The target is a helitron helicase from Phytophthora, possibly a single domain of it.

Target sequence: MILTNIVYGTDLREFITGNDVSDPTVREIIRIKARLLWTSQDTIYDLHFLRLYFGEHQAPESLQQQQQEFMQAQRENPFETNQFLITVSLLNVDPNNPDLPRPGSVVSIAPMKLRLYRNCPQVDAKLHGLTTVQDAS

Starting minibinder: MSEKERLKRKLRRAIRRLEREVERLERNVVRTYKAGEKKLAKRFMEMLDYAEHFIDIFKTFLKDLQ

Backbone model:
């Protein structure tokens, strides 16, 4: 029997710190549950990435307020990370792809790679590793 | 050439370019540190960390495509 462990977005930093995430068996059994806040495009040396930014999975009553708080913190200090913000990178995915989760939805994330960058969780993933488990309201 | 092979080529090229940038940044860290320019040295170290972060991301996707 194969069991999948849910790691909530607010717990992901501690999970990465407390486990050997370079061990593929650790990555294979977890799913990260978090709420998508917004998506941006990034092009680096002709490589096209989508960056998906996630917050707490249990809904704040105001998604807009959470988005604005993260955006404001980033403007004030573009290199400072937010402890509740998770970044997921997708390579070569069309931002209009209908299979992309929508902002506001709760997503289950199957990670390819887990790391910390400036104390913020960073996750590499494939599009098919993202599953909407609660639609945006 | 397939889209997969084109993407692998782009990833390898990007990694090589970033590795050259890392070498440049490492030299700048040493230079500014020896000159006593601590804030500038810290800035170069942050840029180095950023470049190494993306090298790791690109290598992860490259491994997945192989």
């Amino acid at each position: 029997m194969i069991l999948t462990n849910i790691v909530y977005g607010t717990d992901l930093r501690e999970f990465i710190t407390g486990n050997d995430v370079s061990d593929p068996t650790v990555r294979e059994i977890i799913r990260i549950k978090a709420r998508l806040l917004w998506t941006s495009q990034d092009t680096i040396y002709d490589l096209h990435f989508l960056r998906l930014y996630f917050g707490e999975h249990q809904a704040p009553e105001s998604l807009q307020q959470q988005q604005q708080e993260f955006m404001q913190a980033q403007r004030e200090n573009p290199f400072e990370t937010n402890q509740f913000l998770i970044t997921v990178s997708l390579l070569n995915v069309d931002p209009n792809n209908p299979d992309l989760p929508r902002p506001g939805s709760v997503v289950s994330i199957a990670p390819m790679k887990l790391r910390l960058y400036r104390n913020c969780p960073q996750v590499d993933a494939k599009l098919h590793g993202l599953t909407t488990v609660q639609d945006a309201s | 050439m397939s889209e997969k092979e084109r993407l692998k080529r782009k990833l390898r090229r990007a990694i090589r370019r970033l590795e050259r940038e890392v070498e440049r940044l490492e030299r700048n860290v040493v230079r500014t540190y020896k000159a006593g320019e601590k804030k500038l040295a810290k800035r170069f170290m942050e840029m180095l960390d950023y470049a190494e972060h993306f090298i790791d991301i690109f290598k992860t996707f490259l491994k997945d495509l192989q």

All structures and binding outcomes here are computer predictions, not measurements.

## Step 1: F58I + F61Y

What happens when two phenylalanines on the binder's second helix are replaced?

Prediction: The pair is computed to be strongly unfavorable. Binder Phe58 originally rests against target Ile44, Leu47 and Phe49, while Phe61 nestles among target Phe49, Leu90, Leu91, Met112 and Asp124. The variant cannot be placed reliably. A tyrosine hydroxyl may suit this largely greasy site poorly, but either change could be responsible.

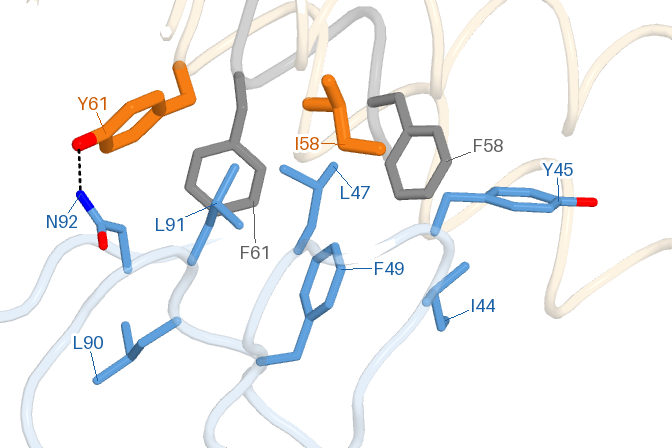
F58I + F61Y near target Leu47, Phe49 and Leu91, with old side chains gray, new ones orange and target residues blue. Only one of the repeated predictions is pictured each time, with dashes for its possible hydrogen bonds; the text follows the consensus of the predictions, so the two can differ.

## Step 2: A14V + I57N

How does the starting design respond to a larger residue 14 and a polar residue 57?

Prediction: Predicted binding is sharply reduced. On the binder's first helix, Val14 keeps alanine's contact with target Tyr45 and adds Leu47. Binder Asn57 hydrogen-bonds to target Asp124 but gives up isoleucine's contact with Phe49, which binder Phe61 also loses. The new bond may be poor compensation for that nonpolar packing.

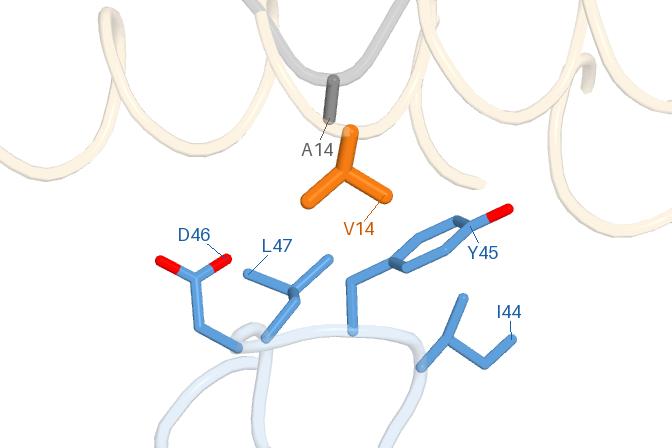
A14V beside target Tyr45 and Leu47.

## Step 3: R17N

Does the binder need a long, charged side chain at position 17?

Prediction: The change is tolerated, with computed binding about the same. Asparagine lies against target Tyr45 as arginine does, so the charge appears dispensable. The starting design remains the current lead.

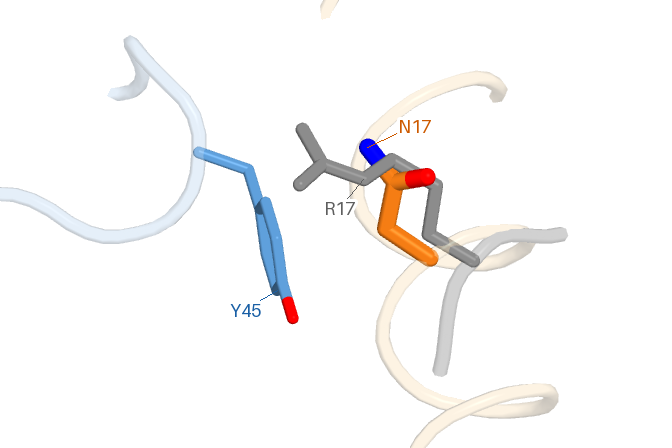
R17N beside target Tyr45.

## Step 4: A14F + F54Y + F61L

What follows from redistributing the binder's aromatic rings?

Prediction: The combination is predicted to be severely damaging. No dependable binding arrangement emerges to compare with the old contacts of binder Ala14 (target Tyr45), Phe54 (target Ile44 and Arg51) and Phe61. Leucine may underfill the site of Phe61, or the larger rings may crowd their neighbors.

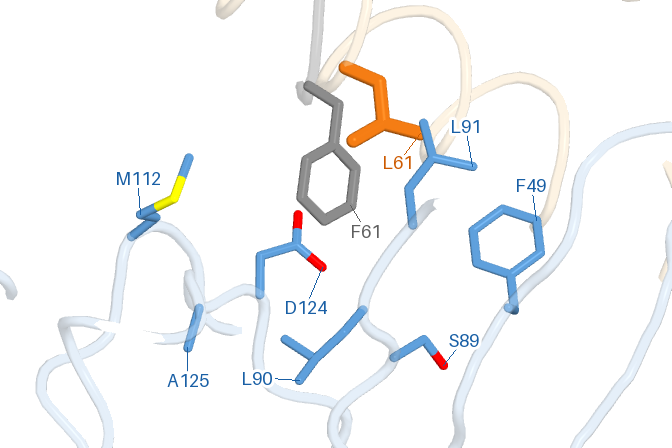
F61L with target Phe49, Leu90, Leu91 and Met112.

## Step 5: E46S + Y50F + F61V

How do three smaller side chains on the second helix fare?

Prediction: They are computed to be highly unfavorable. Binder Ser46 keeps glutamate's backbone hydrogen bond to target Arg118 and adds another. Binder Phe50 meets target Ile44 and Phe79, whereas tyrosine only grazes Tyr117. Val61, however, retains only target Leu91, and binder residues 57 and 58 lose target Phe49. The vacated space around position 61 is the likeliest cause.

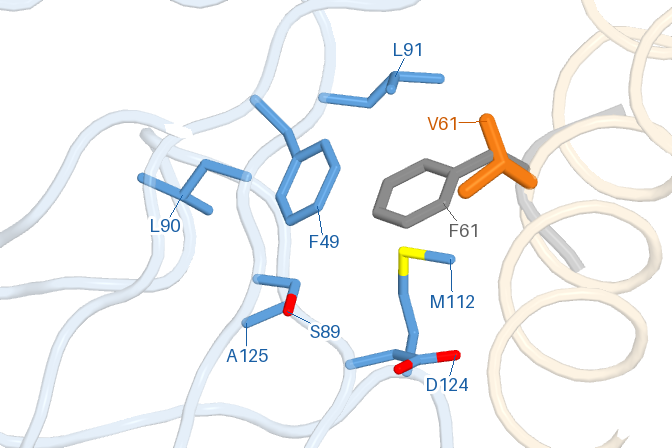
F61V with target Phe49, Leu91 and Met112.

## Step 6: R9M + E46D + I57V

What comes of removing a positive charge and trimming two side chains?

Prediction: Predicted binding is improved, and this becomes the current lead. Binder residue 9 has no lasting target contact in either form. Binder Asp46 replaces the backbone hydrogen bond to target Arg118 with a salt bridge and touches Phe79. Val57 preserves the nonpolar contact with target Phe49. The salt bridge plausibly helps, though no change is tested alone.

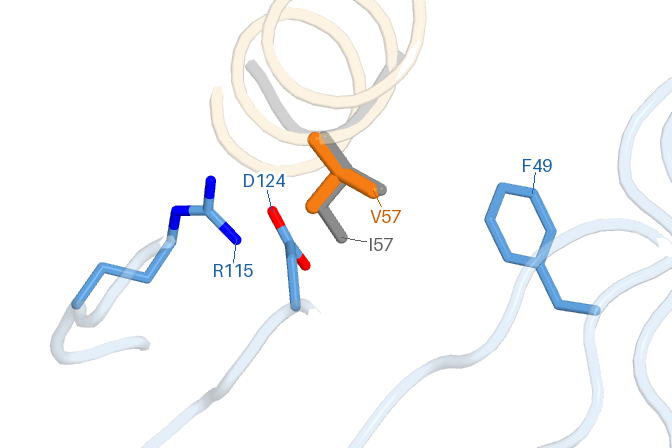
I57V near target Phe49, Arg115 and Asp124.

## Step 7: L7K + D46Q + F54Q

Can hydrogen-bonding side chains serve at these binder positions?

Prediction: The set is computed to be unfavorable. Lys7 keeps leucine's contact with target Leu91 and bonds to Asn92. Gln46 trades target Arg118 and Phe79 for a hydrogen bond to Asn77, although binder Asp49 now pairs with Arg118. Gln54 still touches target Ile44 and hydrogen-bonds to Arg51. Binder Leu11 loses target Leu91, and binder Asp56 loses target Lys113. The new bonds seem not to repay the losses.

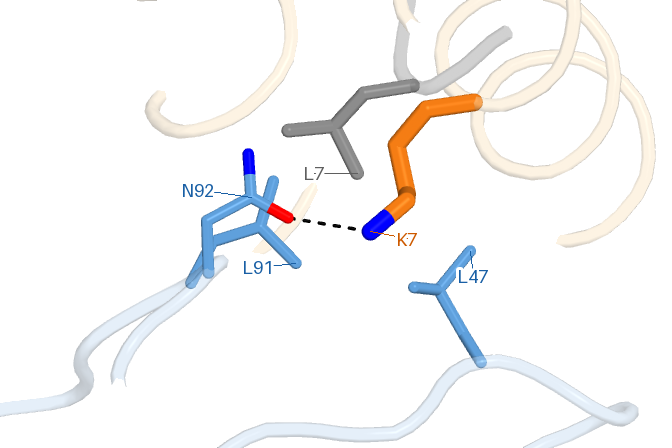
L7K near target Leu91 and Asn92.

## Step 8: H53G

What if binder position 53 has no side chain?

Prediction: The change is predicted to be damaging. Histidine lies against target Arg115, Tyr117 and Gln122, and glycine holds none of them. The ring probably provides useful packing, and glycine may also loosen the helix.

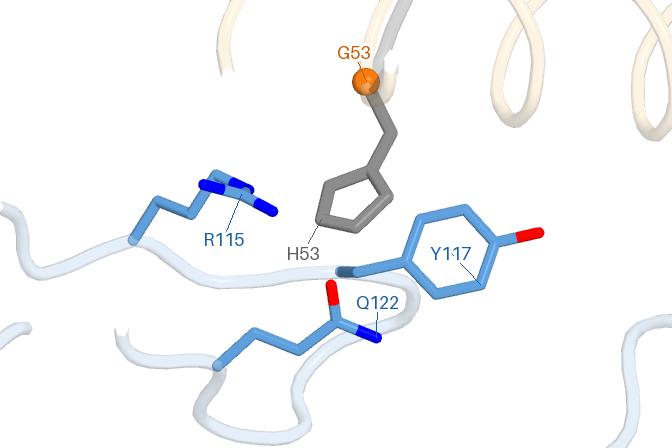
H53G opposite target Arg115, Tyr117 and Gln122.

## Step 9: F54W

How does a larger ring fare at binder position 54?

Prediction: Tryptophan is computed to be favorable and joins the current lead. It keeps phenylalanine's contacts with target Ile44 and Arg51 and also reaches Phe49. The broader ring likely covers these strand residues more completely.

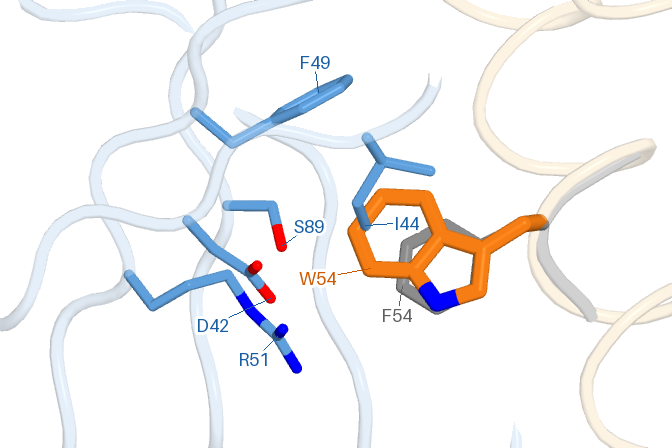
F54W among target Ile44, Phe49 and Arg51.

## Step 10: M47I

Does a branched side chain matter at binder position 47?

Prediction: Predicted binding is essentially unchanged, so methionine stays. Both residues touch Phe79 in a target loop, suggesting that either nonpolar shape serves.

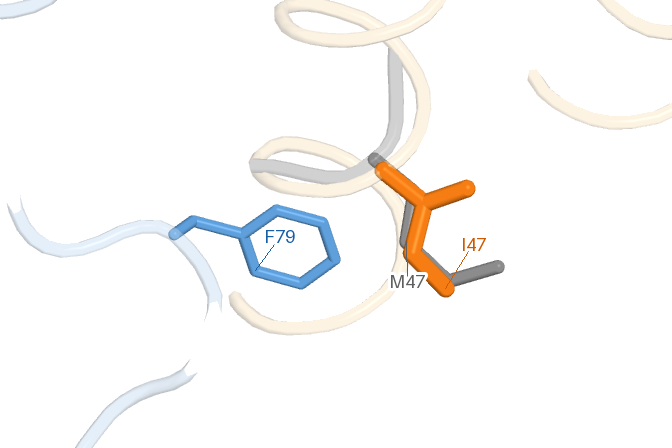
M47I beside target Phe79.

## Step 11: A14S

What does a hydroxyl do at binder position 14?

Prediction: It is computed to be neutral, and alanine is kept. Serine maintains the contact with target Tyr45 and hydrogen-bonds to its backbone. That bond may merely replace one with water.

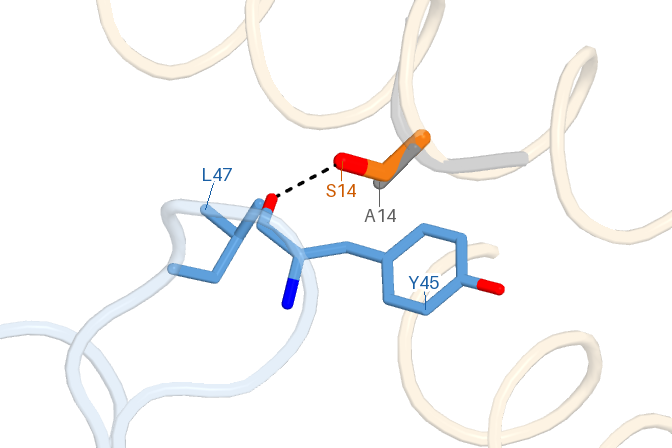
A14S near target Tyr45 and Leu47.

## Step 12: L7Y + K10I + D49E

What is the effect of reshaping the first helix's surface and lengthening a binder acid?

Prediction: Predicted binding is reduced. Binder Tyr7 extends from target Leu91 to Leu47 and Asn92, and Ile10 adds target Asp46 to Leu47. Binder Glu49 settles against target Tyr117, which aspartate only brushes, and forms a salt bridge with Arg118. These added contacts do not explain the decline.

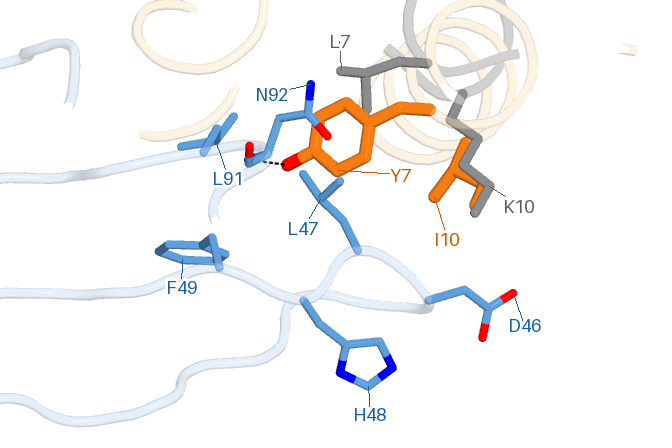
L7Y + K10I near target Asp46, Leu47, Leu91 and Asn92.

## Step 13: R43L

Is charge important at binder position 43?

Prediction: Leucine is tolerated, with no computed gain, and is not carried forward. Arginine skims target Pro78 and leucine skims Phe79, so this position appears peripheral.

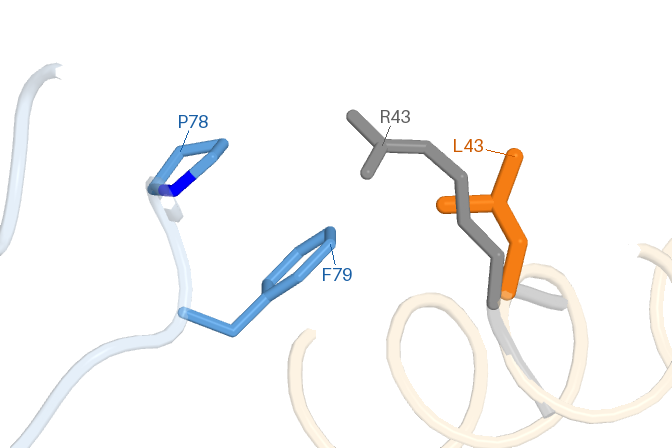
R43L near target Pro78 and Phe79.

## Step 14: R17H + D49E + F58T

How does the current lead handle a new ring, a longer acid and a small residue 58?

Prediction: The combination is predicted to be very damaging, and the binder shifts on the target. Binder His17 touches target Ile44 as well as Tyr45, and Glu49 engages target Tyr117 and Arg118. Thr58 leaves the target's Ile44, Leu47 and Phe49 for Leu91. Binder Trp54 loses target Ile44, and binder Leu18 loses Tyr45. The displacement may explain the loss, but its trigger is unclear.

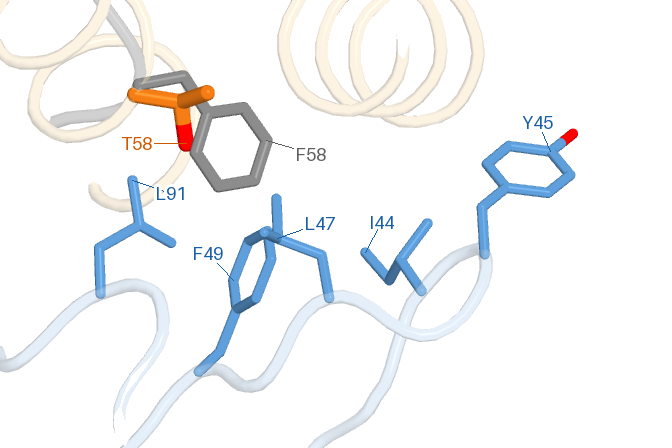
F58T near target Ile44, Leu47, Phe49 and Leu91.

## Step 15: H53F + F58T

What happens when threonine at 58 is paired with phenylalanine at 53?

Prediction: The pair is predicted to be advantageous and enters the current lead. Binder Phe53 keeps histidine's contacts with target Arg115, Tyr117 and Gln122 and adds Arg51, plausibly because an aromatic face sits well against arginine and tyrosine. Thr58 only brushes target Leu47 and Phe49, while binder Ala14 gains target Leu47 and Val57 gains target Asp124. Neither change can be credited alone, but Phe58 is evidently dispensable here.

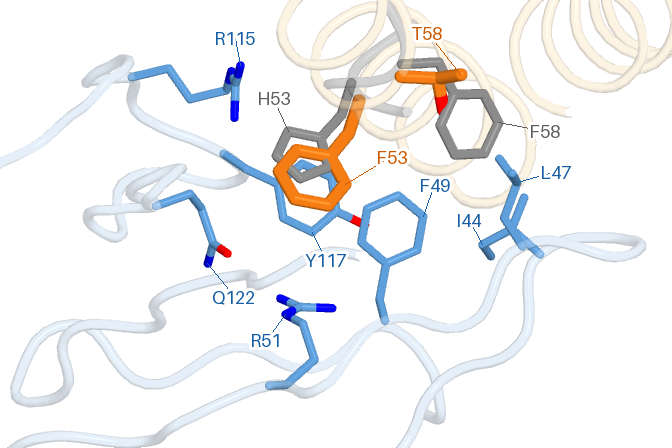
H53F + F58T with target Leu47, Phe49, Arg51, Arg115 and Tyr117.

## Step 16: R43F + D56S + T58S

What do an added ring and two serines do?

Prediction: Predicted binding is about unchanged, and the current lead stands. Binder Phe43 makes firmer contact than arginine with target Phe79. Ser56 exchanges salt bridges with target Lys113 and Arg115 for hydrogen bonds to Arg115. Ser58 remains as loosely engaged as threonine. Either each effect is small or they cancel.

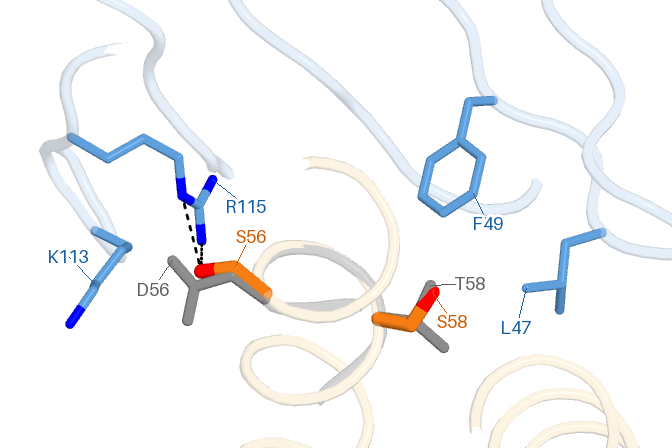
D56S + T58S near target Leu47, Phe49, Lys113 and Arg115.

## What this target wants

The best design carries R9M + E46D + H53F + F54W + I57V + F58T. Its predicted binding is far better than the start's, with a confidently modelled interface.

Final sequence: MSEKERLKMKLRRAIRRLEREVERLERNVVRTYKAGEKKLAKRFMDMLDYAEFWIDVTKTFLKDLQ

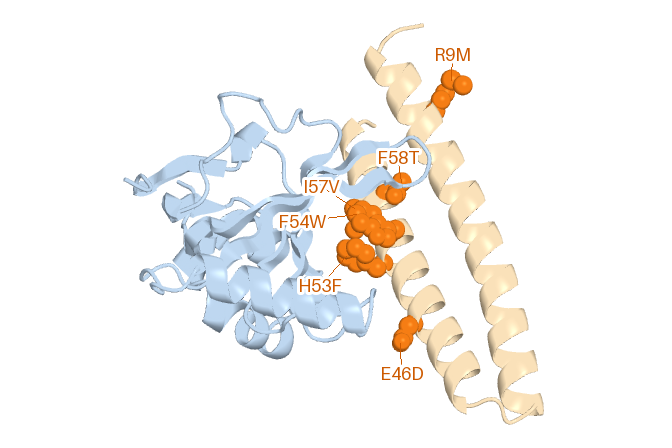
The final complex, with the target pale blue, the binder pale orange and side chains that differ from the start as orange spheres.

The predictions favor aromatic residues on the binder's second helix, facing the target's strands. Phe53 meets target Arg51, Arg115 and Tyr117, Trp54 covers target Ile44, Phe49 and Arg51, and Phe61 sits among target Phe49, Leu90, Leu91 and Met112. Between them, a nonpolar Val57 holds target Phe49, and position 58 can be small.

Around this core, the favored design places binder Asp46 against target Arg118, Asp64 against Lys126, and Asp56 against Lys113 and Arg115, although Ser56 is tolerated in one combination. Its first helix uses Leu7, Leu11 and Leu18 to cover target Leu91, Leu47 and Tyr45. Binder positions 14, 17, 43 and 47 accept the single substitutions tried.

The predictions argue against glycine at binder position 53. Less certainly, since other changes accompany them, they disfavor replacing Phe61, making 54 or 57 a polar amide, and putting glutamate at 49. Extra hydrogen bonds or contacts do not by themselves ensure better predicted binding.